Designing a minibinder for the N-terminal domain of DsbD

How can a small helical protein grip a surface that mixes negative charge, exposed backbone and greasy side chains, mostly on loops? Charged and polar groups need partners to replace the water they lose on binding, while nonpolar groups need a close fit. That is the chemical problem at this site on the thiol:disulfide interchange protein DsbD N-terminal domain-containing protein from a Flavobacteriales bacterium.

Target sequence: MRDVLQSLLLGLCACCSGMAMAGGPVTWTFAAKPAGNDTVQLLLTATCEQGWHIYALALPSDEGPLPTMVQVEPQAAFRLVGAPLEPKPVEAFDPNFGVAVRYHDGAITITQPLLRKTAQAFPVEGAVEYMACNDKTCLPPRTVTFTVDVPRSK

The starting binder, 87 residues long: DLVERLFRLAQTDPRAFRRELMRAFRRLRRRDSDEAARFVSALTRRLGLIDEPFIPKDEAFRYMLELTKNKDDSPIDFEEVRRRARQ

This is the structural model for those sequences.
């Protein structure tokens, strides 16, 4: 589903121009970018509304919010290369949980490197699970599934 | 039994309860998000917060959130957890 529903949905919403956020203060977009030497970067971009944030992939405490988690479905067309990479997060005290955390706000991109194993195009399927909070409240964890097409190699 | 151990911790050591619940939830979630939701549903029933044999995954995650947000050693206020999770 794209965004919830879907992308699909172009022209259909009567004008995708003002594309609404899919049920929350964080919108995700997904893309794949060839990077040479059979490497492909899977790009997972979160855009947070002002005042809202998501949490880094690694957090300093077990007692706090859920870290963002990226899952990619395995398949023969590619291999994951290392763990997902994130920009430098903000370190802060989180009043919602009473512990130190690391978080992202604004627009940030998480990158999962892949090594393609075929010259053919292939889809990459997966999900991101995340928790969004602002200074006063948190929303329950959510999962956004994605499918991103990687084009044929030259 | 993990559910019974957490039930007892909720009564005796709220800080340890939060820590152990979150650790268990994160571990199960890495394997299977639906398994994590079933675990939270079972715990939520054992705590007396729901009577239903099944609740949707997003509702289970709301209960998990409210159960783990307690910031101090005060006894867990289960009526407040229920109220917030159903909002």
């Amino acid at each position: 589903m794209r965004d919830v529903l879907q992308s699909l949905l172009l022209g259909l919403c009567a004008c995708c121009s003002g594309m609404a956020m899919a049920g929350g203060p964080v919108t995700w977009t997904f893309a794949a970018k060839p990077a040479g030497n059979d490497t492909v970067q899977l790009l997972l971009t979160a855009t947070c509304e002002q005042g809202w944030h998501i949490y880094a992939l690694a957090l300093p405490s077990d007692e706090g919010p859920l870290p963002t988690m990226v899952q990619v479905e395995p398949q023969a067309a590619f291999r994951l290369v290392g763990a997902p990479l994130e920009p430098k997060p903000v370190e802060a005290f989180d009043p919602n949980f009473g512990v130190a955390v690391r978080y992202h706000d604004g627009a940030i991109t998480i990158t999962q490197p892949l090594l393609r194993k075929t010259a053919q195009a292939f889809p990459v399927e997966g999900a991101v699970e995340y928790m969004a909070c602002n200074d006063k409240t948190c929303l329950p964890p959510r999962t956004v599934t994605f499918t991103v097409d990687v084009p044929r190699s030259k | 039994d993990l559910v019974e151990r957490l039930f007892r911790l909720a009564q005796t050591d709220p800080r340890a309860f939060r820590r152990e619940l979150m650790r268990a939830f994160r571990r199960l979630r890495r394997r299977d998000s639906d398994e994590a939701a079933r675990f939270v549903s079972a715990l939520t029933r054992r705590l007396g917060l729901i009577d239903e044999p099944f609740i949707p995954k997003d509702e289970a995650f709301r209960y998990m959130l409210e159960l783990t947000k307690n910031k101090d050693d005060s006894p867990i206020d289960f009526e407040e957890v229920r109220r917030r999770a159903r909002q």

All structures and binding outcomes here are computed, and none is measured. Each mutant is made from the running best, initially the starting binder, and compared with it.

1. Problem: What does R19D/R23Q/R29N, in the binder's second helix, do? Solution: The mutant underperforms in silico and is set aside. In the starting binder, Arg19 and Arg23 rest against the target's Glu63 and Asp62. Binder Arg29 forms a salt bridge with target Glu129 and hydrogen-bonds to the backbone there and at Pro67. The mutant has no reliable pose. Removing positive charges and adding a negative one probably suits this acidic surface poorly, though the edits cannot be judged separately.

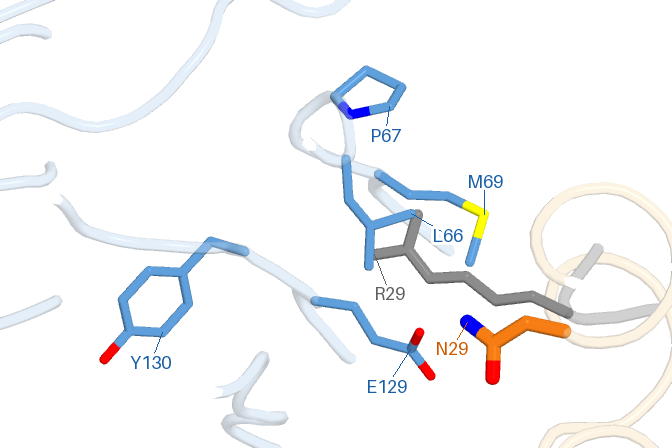
R29N overlaid on the earlier pose near target Pro67, Met69 and Glu129, with the old side chain gray, the new one orange and target residues blue. Dashes in these pictures mark polar contacts in a single prediction; only those that persist from model to model count as bonds in the text.

2. Problem: How does M64A, in the fourth helix, fare? Solution: Predicted affinity decreases, so the starting binder stays. Its Met64 lies against the target's Leu66 and Pro141, and the model cannot place the alanine mutant with confidence. A lone methyl group may leave too little nonpolar bulk here, either for the interface or for the binder's own packing.

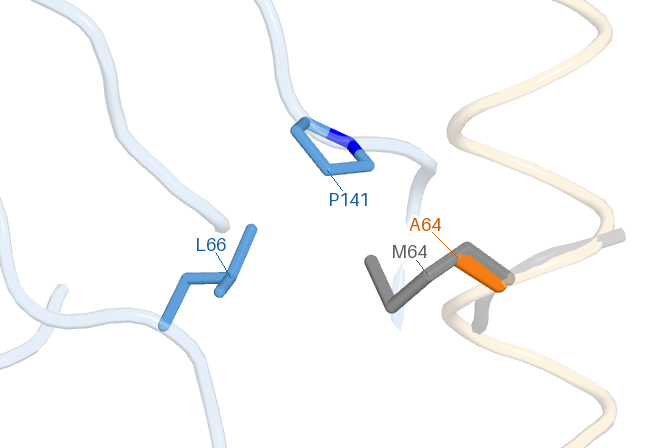
M64A beside target Leu66 and Pro141.

3. Problem: What follows from R23A/R62I? Solution: Predicted affinity is about unchanged, and the edits are not adopted. Binder Arg23 sits against target Asp62, and binder Arg62 against target Pro140. Neither arginine seems essential at this stage, but the mutant's pose is uncertain, so there is no telling whether the replacements take over those contacts.

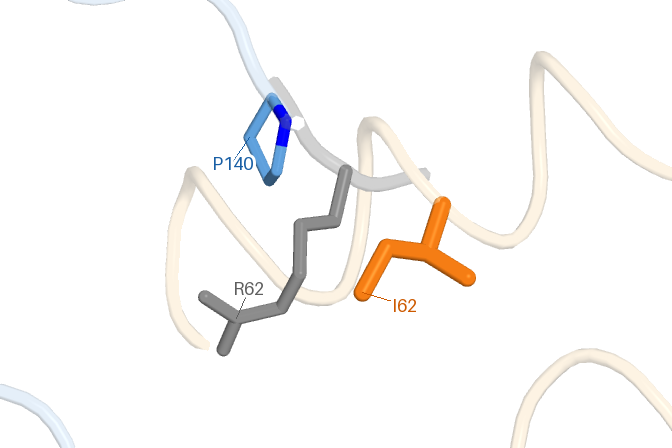
R62I beside target Pro140.

4. Problem: How does R29M/F61E compare with the running best? Solution: It is less likely to bind, by the model, and is dropped. Methionine cannot supply binder Arg29's salt bridge to target Glu129, and glutamate puts a charge where binder Phe61 covers target Pro141. Either change could be costly, and no trustworthy pose emerges to distinguish them.

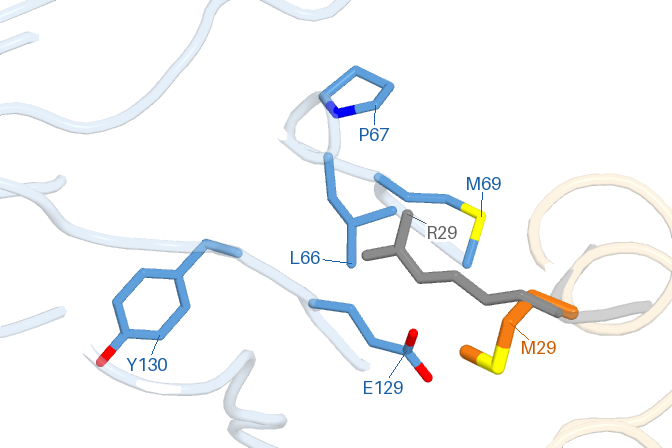
R29M overlaid on the earlier pose near target Pro67, Met69 and Glu129.

5. Problem: What is the effect of F25L/L65H/K69H? Solution: The mutant outperforms in silico and becomes the running best. Binder Leu25, in the second helix, keeps phenylalanine's contact with target Leu66. In the fourth helix, Leu65 lay against the target's Phe97, Met131 and Cys138, whereas His65 hydrogen-bonds to the Cys138 backbone and nestles along Cys138, Leu139 and Pro140. In the following binder loop, His69 gives up lysine's contact with target Phe97. Elsewhere, binder Lys57 gains a salt bridge to target Glu129 and binder Arg26 a hydrogen bond to the target's Ser61 backbone, while binder Arg15 loses its salt bridge to Glu63. Histidine's ability both to pack and to hydrogen-bond may suit an exposed loop, but the credit belongs to the set.

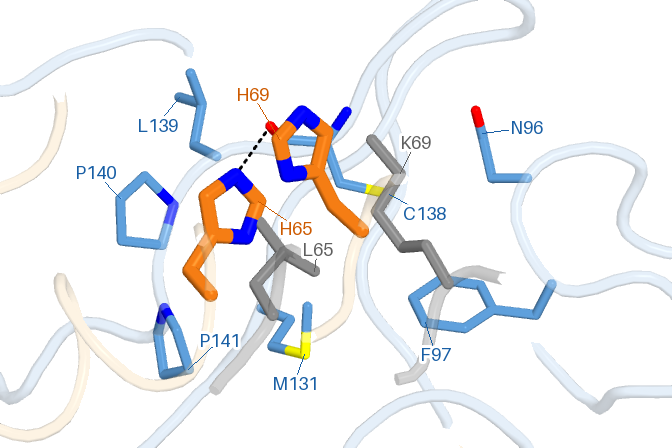
L65H and K69H near target Phe97, Met131, Cys138, Leu139 and Pro140.

6. Problem: What happens with S33E, in the third helix? Solution: Predicted affinity decreases sharply, and the edit is discarded. Binder Ser33 hydrogen-bonds to target Glu129, and the mutant finds no dependable pose. Glutamate probably replaces a small hydrogen-bond donor with a larger group that repels its former partner.

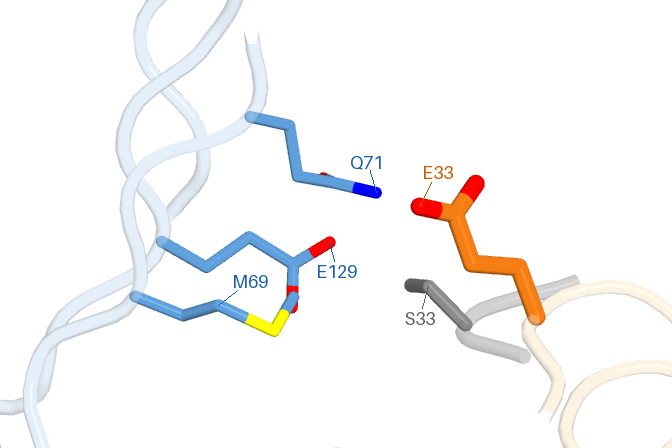
S33E overlaid on the earlier pose near target Met69, Gln71 and Glu129.

7. Problem: How does D58S/R62V, in the fourth helix, perform? Solution: It underperforms by a wide margin in silico and is not kept. Binder Asp58 only grazes target Thr143, while binder Arg62 leans on Pro140. The mutant's placement is unresolved, and the old contacts do not explain so large a loss, especially as isoleucine was tolerated at binder position 62 in mutant 3.

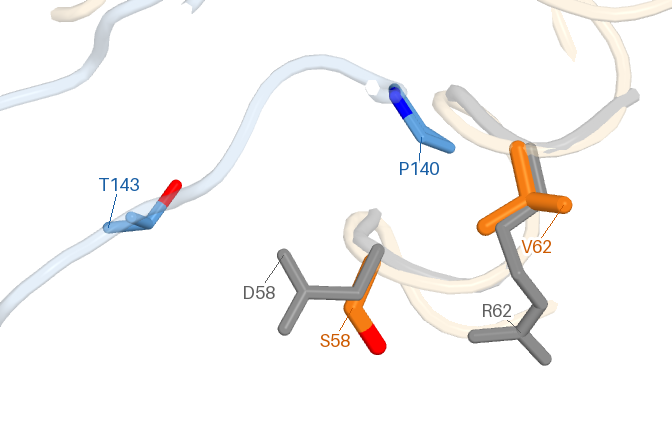
D58S and R62V overlaid on the earlier pose near target Pro140 and Thr143.

8. Problem: What does F61K do? Solution: By the model, the mutant is much less likely to bind, so binder Phe61 stays. Its ring lies against target Pro141, a favorable pairing of aromatic and proline rings. Lysine yields no convincing pose despite the acidic target residues nearby, which suggests that this spot needs a well-fitting nonpolar surface more than a charge.

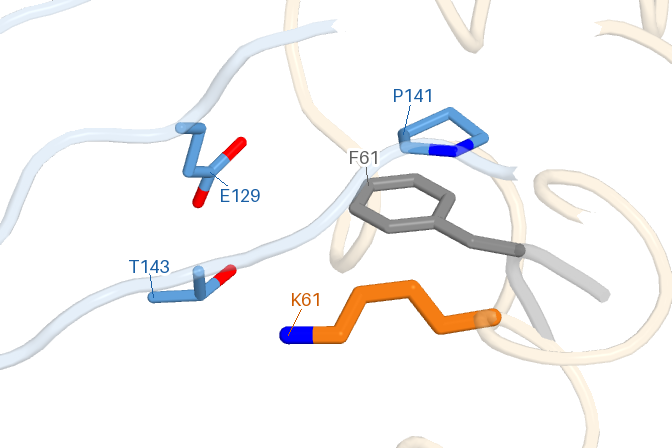
F61K overlaid on the earlier pose near target Glu129, Pro141 and Thr143.

9. Problem: Where does R29M/M64L stand? Solution: It falls far below the running best in silico and is set aside. Binder Arg29 lies along the target's Leu66 and Met69 while making its salt bridge and backbone hydrogen bonds, and binder Met64 touches Pro141. The new pose is uncertain. Methionine could imitate arginine's nonpolar stem but not its charged tip, a plausible cause, although M64L comes with it.

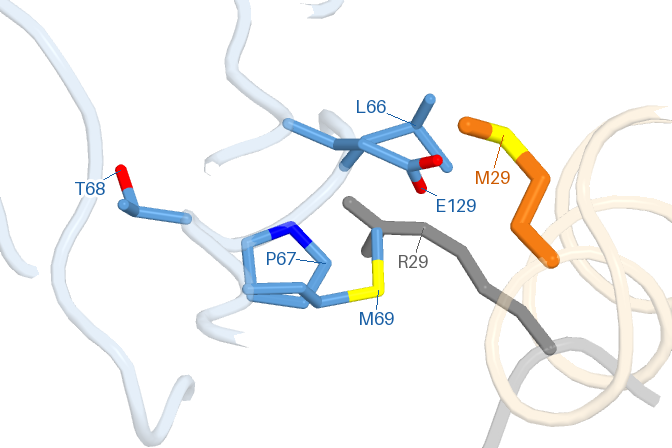
R29M among target Leu66, Pro67, Met69 and Glu129.

10. Problem: What comes of R29A/R62F? Solution: A large decrease in predicted affinity leaves the running best in place. Alanine removes both the stem and the charged tip of binder Arg29, while phenylalanine replaces the binder arginine resting on target Pro140. With no settled pose, any benefit or harm from the new ring is hidden.

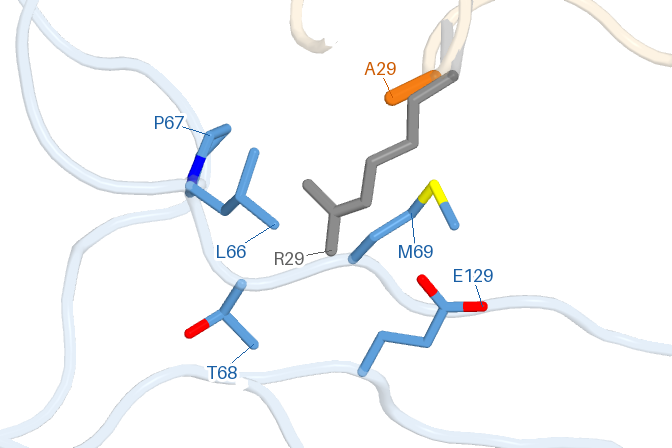
R29A overlaid on the earlier pose near target Leu66, Pro67, Met69 and Glu129.

11. Problem: How does the binder respond to M22V/F61W? Solution: It becomes far less likely to bind, by the model, and neither edit is retained. Binder Met22 contacts target Leu66, and binder Phe61 contacts Pro141. The mutant cannot be positioned reliably. Valine is shorter and less suited to a helix, and tryptophan is bulkier, so either might spoil the fit while remaining nonpolar.

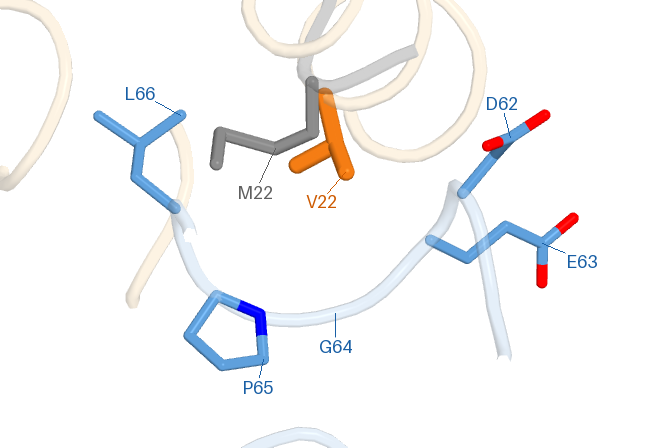
M22V overlaid on the earlier pose near target Glu63, Pro65 and Leu66.

12. Problem: What is the result of R29I? Solution: Predicted affinity decreases steeply, and the mutant, which lacks a credible pose, is dropped. This edit isolates binder Arg29. Isoleucine offers nonpolar surface, but nothing to pair with target Glu129 or the Pro67 backbone. Together with the asparagine, methionine and alanine mutants, it suggests that the position needs both reach and a positive, hydrogen-bonding tip.

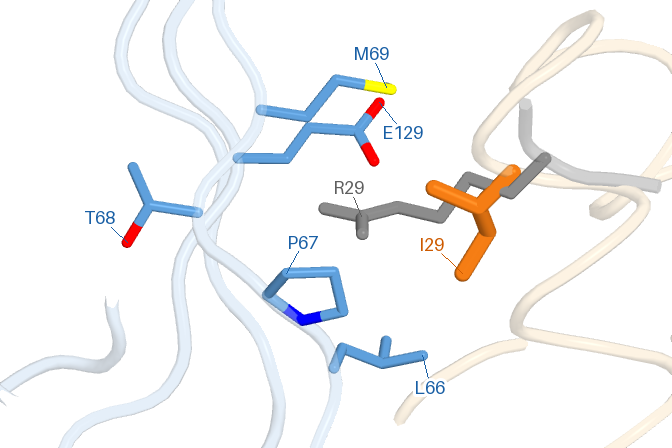
R29I overlaid on the earlier pose near target Leu66, Pro67, Met69 and Glu129.

13. Problem: How does R26N, in the second helix, fare? Solution: It strongly outperforms in silico and becomes the running best. Binder Arg26 hydrogen-bonded to the target backbone at Ser61 and Pro65 and lay against Asp62 and Pro67. Asn26 instead bonds to the backbone of target Asp62 and Gly64, still touching Asp62. Binder Arg23 gains a backbone-to-backbone hydrogen bond with that aspartate, and binder Met22 now meets Glu63. The short amide, both donor and acceptor, probably lets the loop settle closer to the helix. The gain comes even though binder Glu20 nears the like-charged Glu63 and binder Lys71 loses a hydrogen bond to the target's Pro95 backbone.

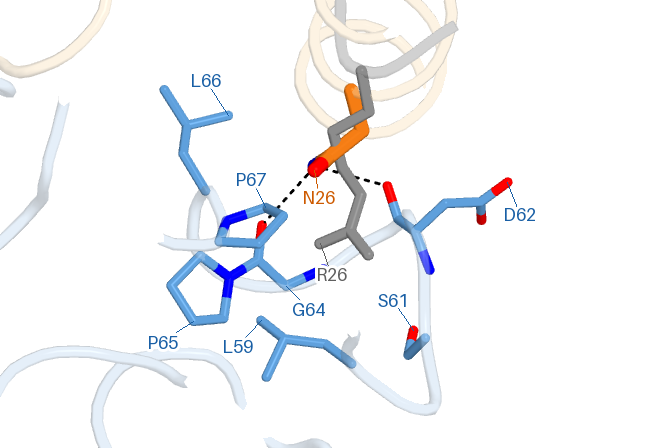
R26N beside target Ser61, Asp62, Gly64, Pro65 and Pro67.

14. Problem: What does R23K/L25H do? Solution: The mutant is much less likely to bind, by the model, and is not carried forward. Binder Arg23 now lies against the target's Asp62 and Glu63 and forms a salt bridge with Asp62, while binder Leu25 touches Leu66. No firm pose is found. Polar histidine may be a poor neighbor for that leucine, and lysine may contribute to the loss too.

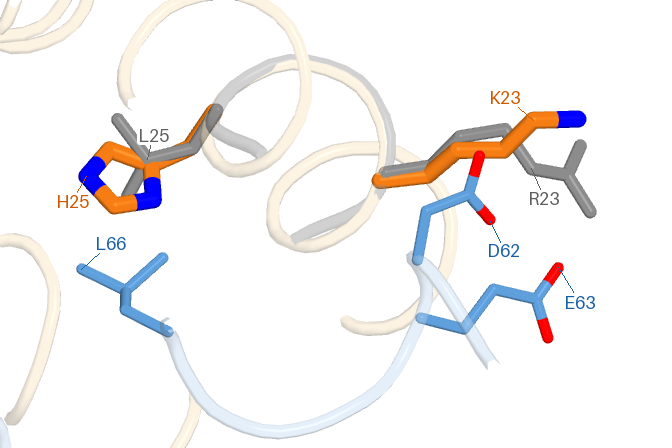
R23K and L25H overlaid on the earlier pose near target Asp62, Glu63 and Leu66.

15. Problem: How does R23K/K57R compare? Solution: It underperforms in silico, so the running best stands. Binder Lys23 keeps the backbone hydrogen bond and packing with target Asp62, but loses the salt bridge and the Glu63 contact. In the fourth helix, Arg57 preserves lysine's salt bridge to target Glu129, while binder Ser33 loses its hydrogen bond to that residue. New contacts from binder Phe61 to Glu129 and Lys71 to the Pro95 backbone apparently do not compensate. Equal charge does not ensure equal geometry, though either edit could be responsible.

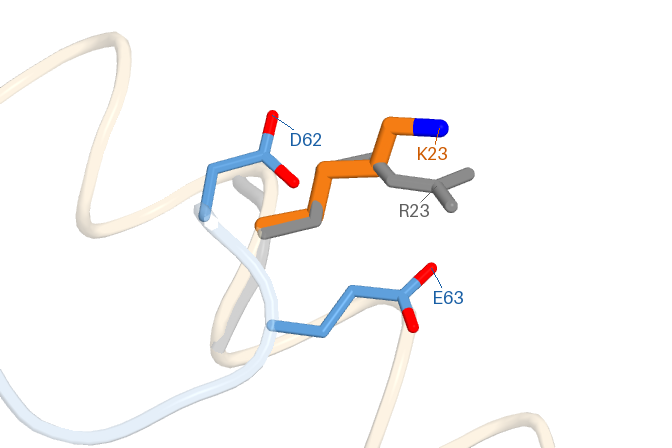
R23K beside target Asp62 and Glu63.

16. Problem: What is the effect of L25F/M64L? Solution: Predicted affinity increases, and both edits are kept. Binder position 25 returns to phenylalanine and still rests on target Leu66. Binder Leu64 gives up methionine's contact with Pro141 and only brushes Leu66. Binder Arg27 now meets target Asp62 and binder Phe61 meets Glu129, while binder Met22 leaves Leu66. The larger ring and more compact leucine may fit well together, but the contacts do not clearly explain the gain. The result does make R29M the likelier cause of the loss in mutant 9.

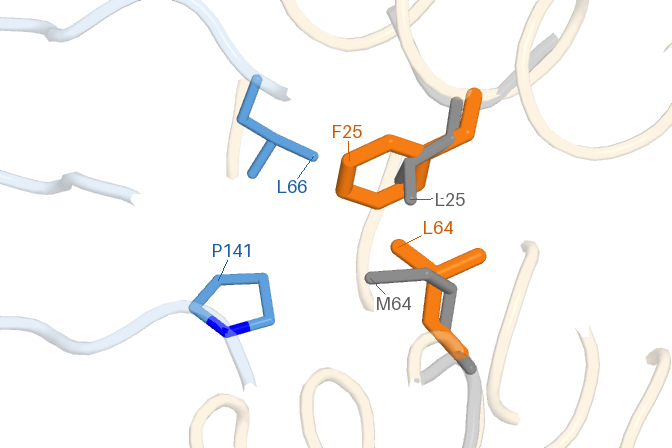
L25F and M64L near target Leu66 and Pro141.

Mutant 16 is the best design overall. It carries R26N/M64L/L65H/K69H relative to the start, has a confidently modelled interface, and far outperforms the starting binder in silico.

Final sequence: DLVERLFRLAQTDPRAFRRELMRAFNRLRRRDSDEAARFVSALTRRLGLIDEPFIPKDEAFRYLHELTHNKDDSPIDFEEVRRRARQ

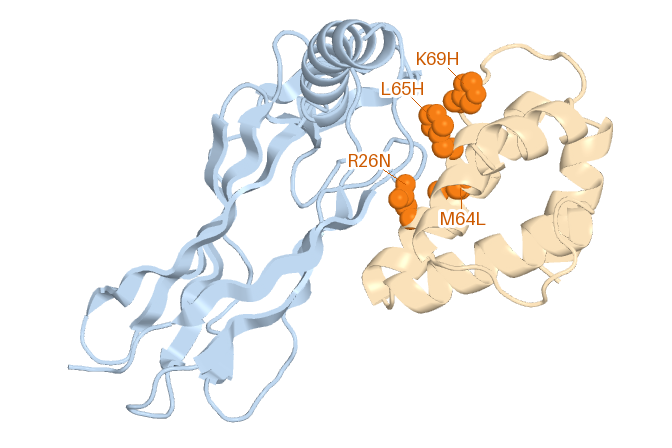
The final complex, with the target pale blue, the binder pale orange and side chains that differ from the start as orange spheres.

What does this target want from a binder? Along its acidic loop, the predictions favor a short amide at binder position 26 to pair with the backbone of Asp62 and Gly64. Binder arginines surround it in the final model, with Arg19 and Arg23 bridging to target Glu63, and Arg27 and Arg30 to target Asp62. At target Glu129, they favor positive charges and hydrogen-bond donors: above all binder Arg29, which also reaches the Pro67 backbone, supported by Ser33 and Lys57.

For the nonpolar patches, the predictions favor binder Phe61 on target Pro141, a hydrophobic residue at binder position 25 on Leu66, and more bulk than alanine at binder position 64. Binder His65 suits the backbone and surface of the target's Cys138 to Pro140 loop, although it was never tested alone. The changes to avoid, by the model, are replacing Arg29 with a neutral residue, putting an acid at position 33 and putting a charge at position 61. Even arginine-to-lysine swaps deserve caution where the side chain's shape appears to matter.